A minibinder against D-aminoacyl-tRNA deacylase

The starting design is a 68-residue minibinder that rests mainly on a helix and a strand against its target, the D-aminoacyl-tRNA deacylase of Kocuria rhizophila.

Target sequence: MRIVLQVVSRASVTVAEETVGEIEGPGLLALVGLTHTDTPETVSRLAGKVAGLRILPGETSCADGPSPVLAVSQFTLYGDVRKGRRPSWSRAAPGQQSEPLFEAFVAALRERGIPVRTGRFGAHMEVSLVNDGPVTVLVDSDELDRPRRG

Starting design: GKYLVMKATITKPNGEEKVLEITLDEDDIVDDAVFWILAEALREANEFAGKDAEYTITIELEEREEEQ

This is the structural model for those sequences.
Amino acid sequence: MRIVLQVVSRASVTVAEETVGEIEGPGLLALVGLTHTDTPETVSRLAGKVAGLRILPGETSCADGPSPVLAVSQFTLYGDVRKGRRPSWSRAAPGQQSEPLFEAFVAALRERGIPVRTGRFGAHMEVSLVNDGPVTVLVDSDELDRPRRG
Amino acid sequence: GKYLVMKATITKPNGEEKVLEITLDEDDIVDDAVFWILAEALREANEFAGKDAEYTITIELEEREEEQ
Repeated sequence: MRIVLQVVSRASVTVAEETVGEIEGPGLLALVGLTHTDTPETVSRLAGKVAGLRILPGETSCADGPSPVLAVSQFTLYGDVRKGRRPSWSRAAPGQQSEPLFEAFVAALRERGIPVRTGRFGAHMEVSLVNDGPVTVLVDSDELDRPRRG
Repeated sequence: GKYLVMKATITKPNGEEKVLEITLDEDDIVDDAVFWILAEALREANEFAGKDAEYTITIELEEREEEQ
């Protein structure tokens, strides 16, 4: 499981010109990638890491405020290209596997008192944001388990 | 042959755009490459738009063919 985090003062997701998710105030845009090897345990660990990262203004975390998260599934980045006619994309989690894990990630953040908004799972999405810091952070579950190459 | 391109389009409110394209090798692990490139696209967008500026980002993967 991998997450790209961007510190924002505002963010929204639009699908077909309709806003489907929006956050306001200091918070995080979280672009979430899931693989077929991800588990509910992996999801819980990364949710805890995201919640506790002190990358918001004043060296605060999402859990401290609480501060909102806009969580956007990036399954379309891993599986919606023409390569899907070949097994070379089998490492991305398929929709029936990844959607419950994505929702578990959202639920794990909400259990920590963090307001979470989402995009539309599996849709083509436009993301609008106001950058509120230089910080773009990569969170990788393989680093938590001593990353393996290849 | 075939190759993949990640295309990030960053648009300011005044309509000014920056396009980032990065070629992905067919032998690459796409999930790893996309993850890294997505982070770089956001960093480039932040530099392009500047602090406290709104921007829209669209990120696409495209399959392209070398000329045949």

The binder's third strand pairs with a target strand, Tyr55 and Ile57 making backbone hydrogen bonds with target Leu129 and Val127. Alongside, the helix lays Phe35 and Leu38 on a largely hydrophobic surface that includes target Val4 and Leu31. All structures and outcomes here are computed predictions, untested by experiment. Each variant is made from the best design so far, called the reference, and compared with it. Residues belong to the binder unless marked as the target's.

Against the target, the E26F form is predicted to perform on a par with the reference. Glu26 sits in a loop with no lasting target contact, and the new phenylalanine only grazes target Arg91, while Ala39 gains packing on target Val4. A ring so little buried probably has little to offer, and the mutation is not kept.

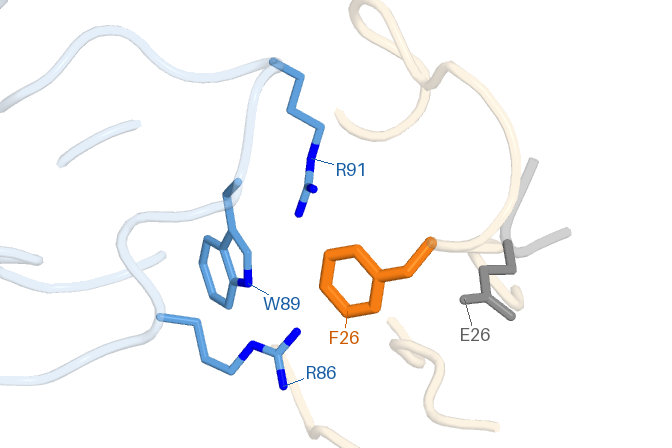
E26F, with the old side chain in gray, the new one in orange, and target Arg86, Trp89 and Arg91 in blue. These views use one predicted model apiece and draw its polar contacts as dashes; the text goes by what most predictions agree on, which may be fewer bonds.

I57N yields a binder that is expected to grip the target less firmly than the reference. Ile57 pairs through its backbone with target Val127, whereas the asparagine variant cannot be placed reliably. Isoleucine is branched at the beta carbon and favors strands much more than asparagine does, so it may support the pairing by holding the backbone in shape.

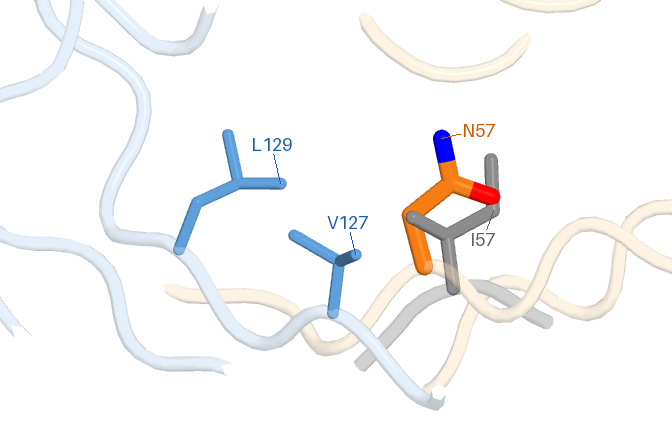
I57N beside target Val127 and Leu129.

As a result of I57K, a great deal of predicted affinity is lost. Again the model finds no dependable pose, so the fate of the pairing with target Val127 is unknown. Taken together, the two replacements suggest that this position prefers a hydrophobic, strand-forming residue to a polar or charged one. Ile57 stays.

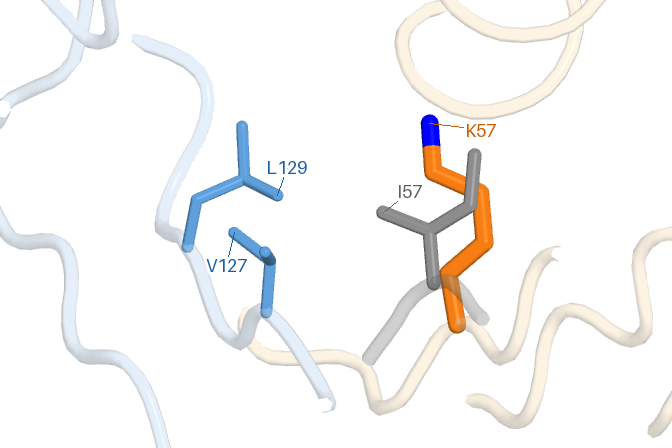
I57K laid onto the reference pose, with target Val127 and Leu129.

As a variant of the reference, Y55T is modelled as an about equally effective binder. Threonine preserves both the backbone hydrogen bond and the packing with target Leu129. The binder shifts, Asn46 meets target Pro134, and Lys51 forms a salt bridge with target Asp132. These additions may offset the missing ring, but the reference remains the starting design.

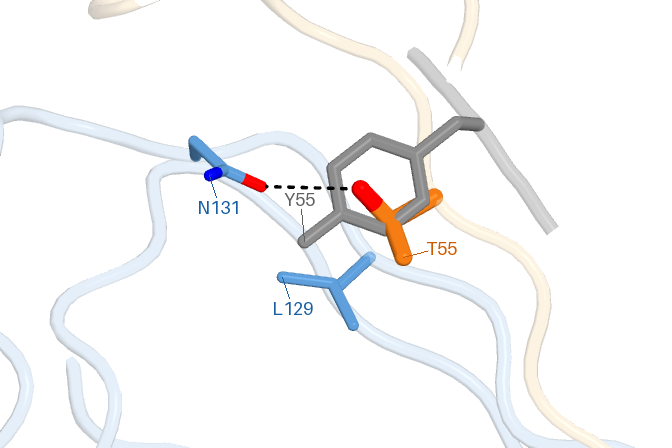
Y55T with target Leu129 and Asn131.

Computed affinity following I59V turns out much higher. Ile59, in the third strand, has no persistent target contact, but Val59 makes a backbone hydrogen bond with target Met125. As the binder resettles, Gly50 and Ala53 gain hydrogen bonds to target Asn131, and Leu42 packs against target Gln6. Valine keeps the beta branch with one carbon fewer, which plausibly lets the strands close up over a longer stretch. This variant becomes the reference.

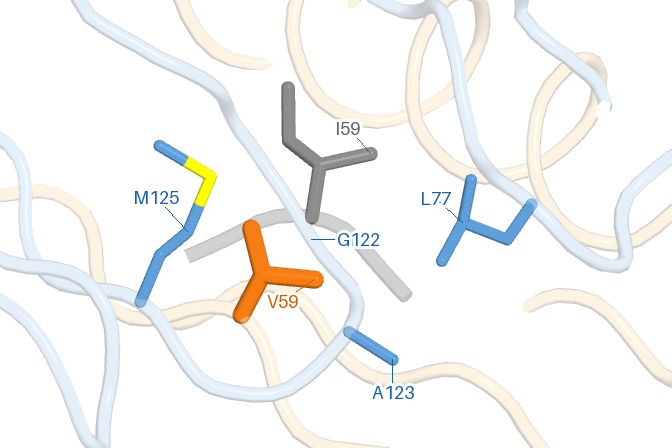
I59V among target Leu77, Gly122, Ala123 and Met125.

By the model's reckoning, the V59H variant is a far weaker binder than the reference. Where valine pairs with target Met125, histidine leaves the binder without a trustworthy placement. Since both isoleucine and histidine fare much worse than valine, a likely reading is that space here is tight. Val59 is retained.

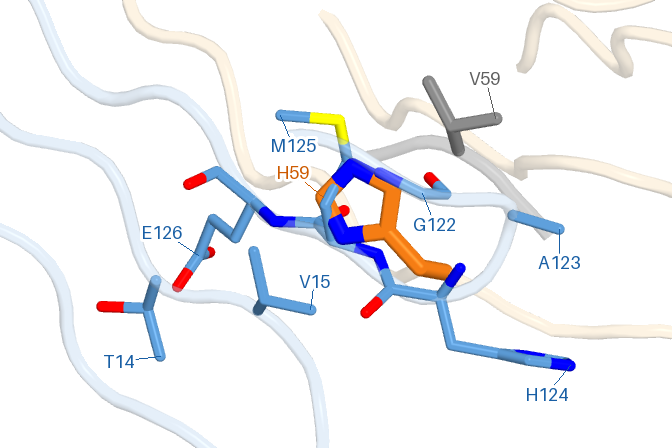
V59H laid onto the reference pose, with target residues including Val15, His124 and Met125.

The V30F form performs worse than the reference in the prediction and is set aside. Neither valine nor phenylalanine at this helix position keeps up a contact with the target, so the contacts do not explain the decline.

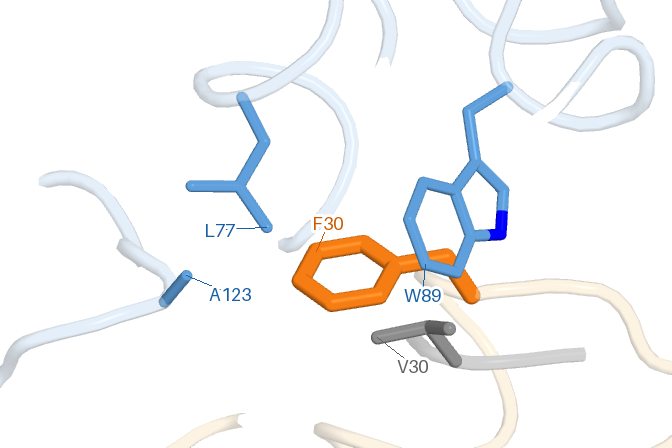
V30F with target Leu77, Trp89 and Ala123.

Y55F yields a binder with a looser predicted grip than the reference. Tyr55 now lies against target Asn131 as well as target Leu129, and phenylalanine retains both contacts and the backbone hydrogen bond. Only the hydroxyl is removed, which suggests that it matters, although the contacts do not show how. Tyrosine stays.

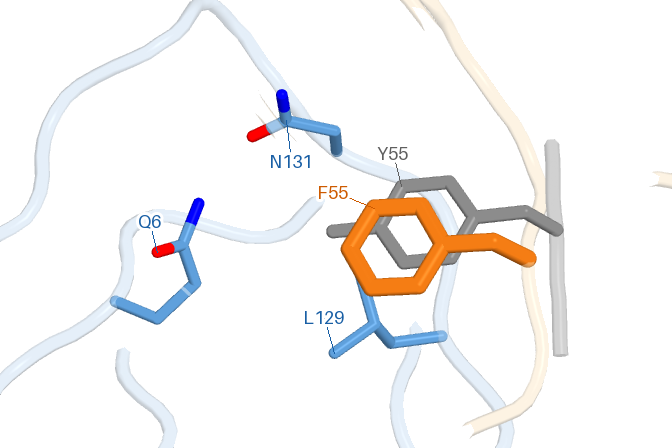
Y55F near target Gln6, Leu129 and Asn131.

As a result of E60W, modelled affinity drops sharply. Glu60, in the third strand, only brushes target Ala123, while tryptophan packs against target His124. The binder moves, bringing Leu42 onto target Thr136 but breaking the hydrogen bond from Gly50 to target Asn131. The bulky ring may gain its contact at the expense of the overall fit, and it is not carried forward.

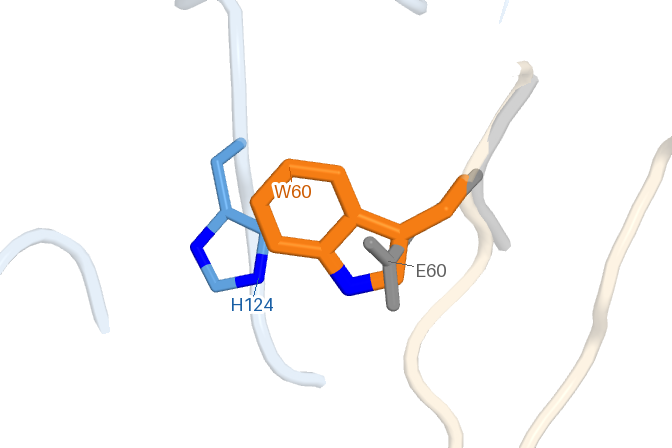
E60W and target His124, with the old binder laid onto the new pose.

As a variant of the reference, E54I is predicted to be a much weaker binder. Glu54, also in the third strand, forms a salt bridge with target Arg10 and rests against target Val130. The isoleucine variant has no reliable pose to inspect, but an uncharged side chain cannot make that bridge, which is the likely cost. Glu54 is kept.

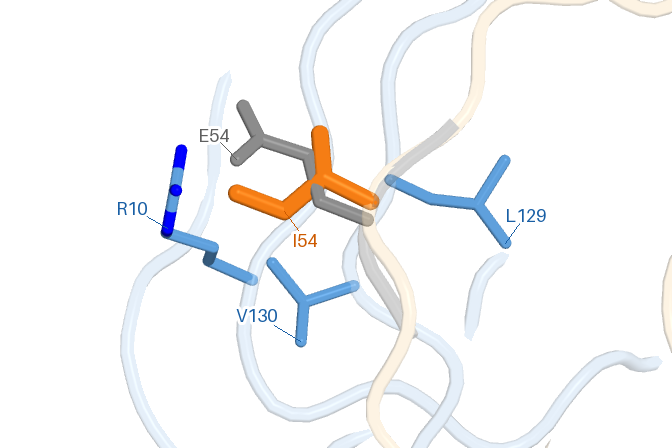
E54I with target Arg10, Leu129 and Val130.

Predicted affinity following D52N turns out higher. Asp52, in the loop before the third strand, holds its negative charge close to target Asp132. Asn52 instead makes a hydrogen bond to the backbone of target Gly133, while its own backbone bonds to target Asn131. An amide has nearly the shape of the acid but is neutral and can donate hydrogen bonds, so it probably relieves a repulsion without crowding the loop. The reference now carries I59V and D52N.

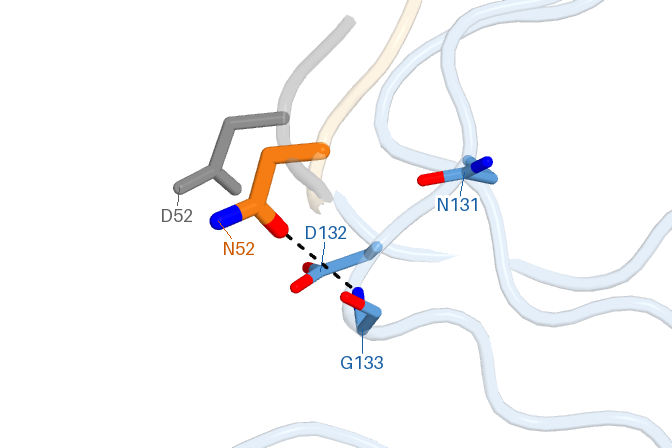
D52N beside target Asn131, Asp132 and Gly133.

By the model's reckoning, the N46Y variant is a stronger binder than the reference. Asn46, on the helix, makes hydrogen bonds with target Gln6, Asn131 and Thr136 and touches target Pro134. Tyrosine gives up those bonds and lies across target Asn131, Gly133 and Pro134. In the shifted pose, Tyr55 gains a hydrogen bond to target Asn131 and Val59 packs against target Met125, although some contacts go, including the bond from Asn52 to target Gly133. Glycine and proline offer a good bed for an aromatic ring, which may outweigh the lost polar contacts. N46Y joins the reference.

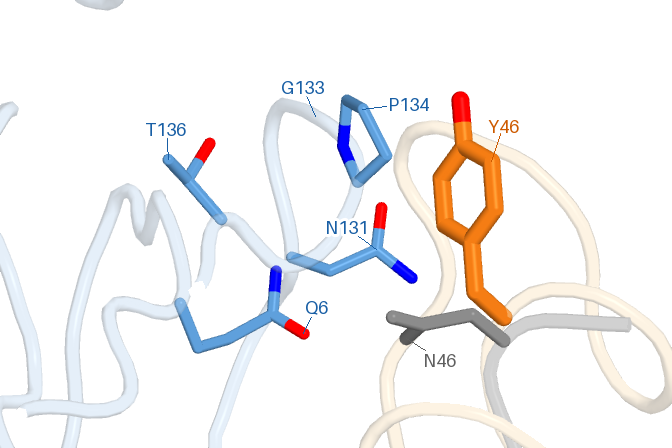
N46Y with target Gln6, Asn131, Gly133, Pro134 and Thr136.

Against the target, the D31I form is computed to perform far worse than the reference. Asp31, early in the helix, packs against target Pro94, whereas isoleucine finds no stable partner and the binder shifts. Aspartate often stabilizes the beginning of a helix, so the loss may involve the binder's own structure as well as that contact. Asp31 remains.

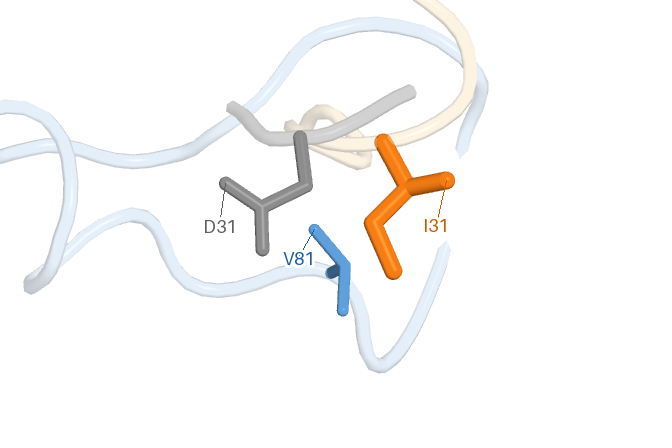
D31I and target Val81, with the old binder laid onto the new pose.

L61F yields a binder expected to hold the target less firmly than the reference. Leu61, in the third strand, rests on target Ala123, but phenylalanine makes no lasting contact. The altered pose gives Asp32 a salt bridge with target Arg2, yet draws Phe35 off target Leu31 and Val32 and breaks the bond from Tyr55 to target Asn131. The rigid ring seems to fit less well than leucine, which is retained.

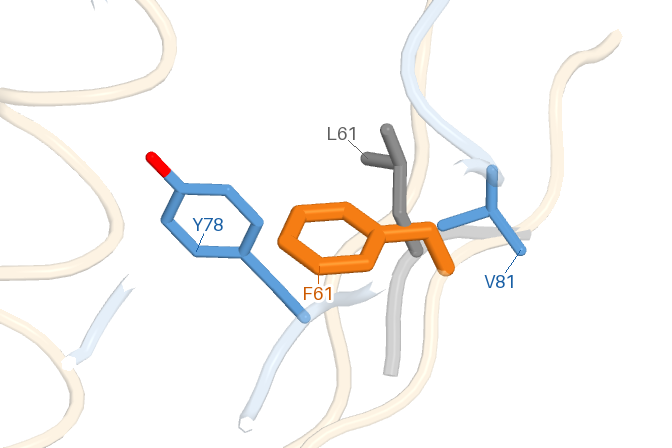
L61F with target Tyr78 and Val81, the old binder laid onto the new pose.

As a result of L4S, predicted affinity is neither appreciably gained nor lost. Leu4, in the first strand, packs against target Trp89, and serine loses that contact. The pose moves and the bond from Tyr55 to target Asn131 also goes, so neither interaction appears indispensable. The reference is unchanged.

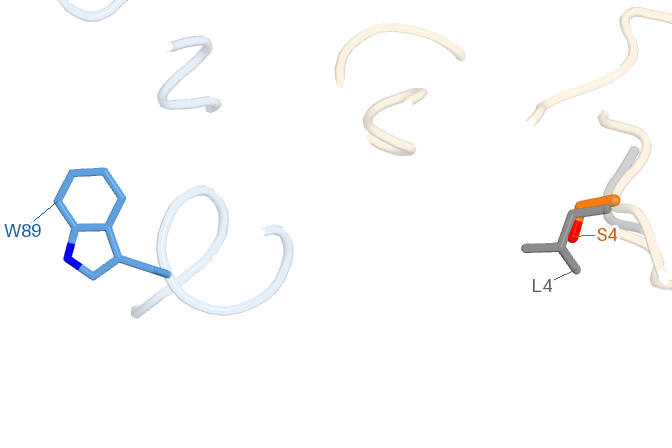
L4S with target Trp89.

As a variant of the present reference, Y55T is modelled as a far weaker binder. Threonine keeps the contacts with target Leu129 but loses tyrosine's packing and hydrogen bond with target Asn131. The helix shifts too: Val34 leaves target Phe121, and Phe35 trades target Leu31 and Val32 for target Leu138. The same mutation is neutral in the starting design, where Tyr55 does not engage target Asn131, so the value of a side chain appears to depend on the pose around it. Tyr55 stays.

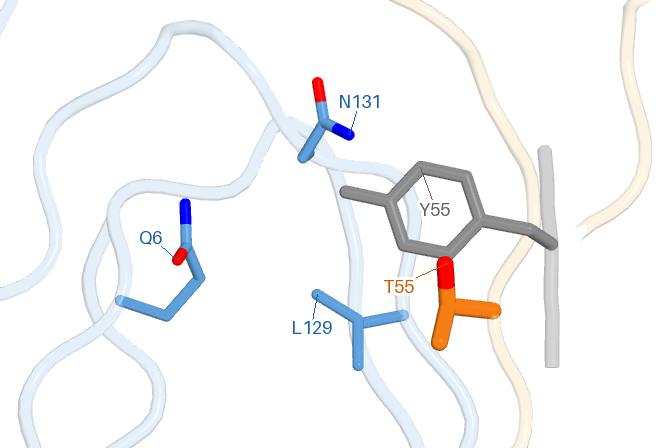
Y55T with target Gln6, Leu129 and Asn131.

The best design overall carries I59V, D52N and N46Y. It is predicted to bind far better than the starting design, and its interface is modelled with confidence.

Final design: GKYLVMKATITKPNGEEKVLEITLDEDDIVDDAVFWILAEALREAYEFAGKNAEYTITVELEEREEEQ

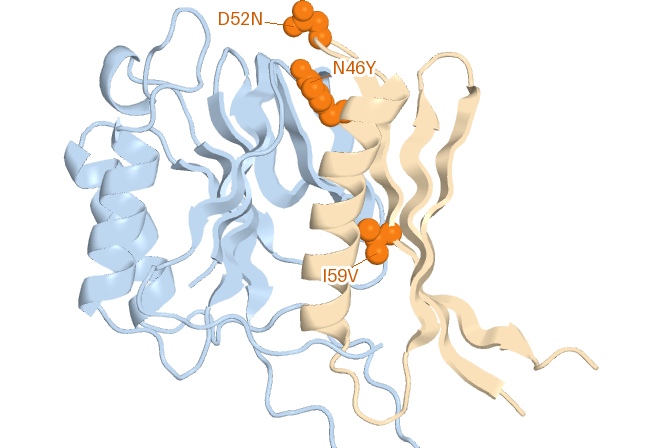
The whole final complex, with the target in pale blue, the binder in pale orange, and the side chains changed by N46Y, D52N and I59V as orange spheres.

For this target, the predictions favor a binder strand paired along target Met125 to Asn131. That strand does best with glutamate at 54 to meet target Arg10, tyrosine at 55 against target Leu129 and Asn131, hydrophobic isoleucine at 57, compact valine at 59 and leucine at 61. The preceding loop prefers a neutral amide at 52. On the helix, Phe35, Leu38 and Leu42 cover the surface around target Leu31, aspartate at 31 meets target Pro94, and tyrosine at 46 covers target Gly133 and Pro134.

The predictions argue against a negative charge beside target Asp132, polar or charged residues at 57, bulky rings at 30 or at 59 to 61, isoleucine in place of the acids at 31 and 54, and trimming Tyr55 once it engages target Asn131. The mutations tried at 4 and 26 matter little. Above all, the predictions favor side chains that leave the two strands room to pair along their length.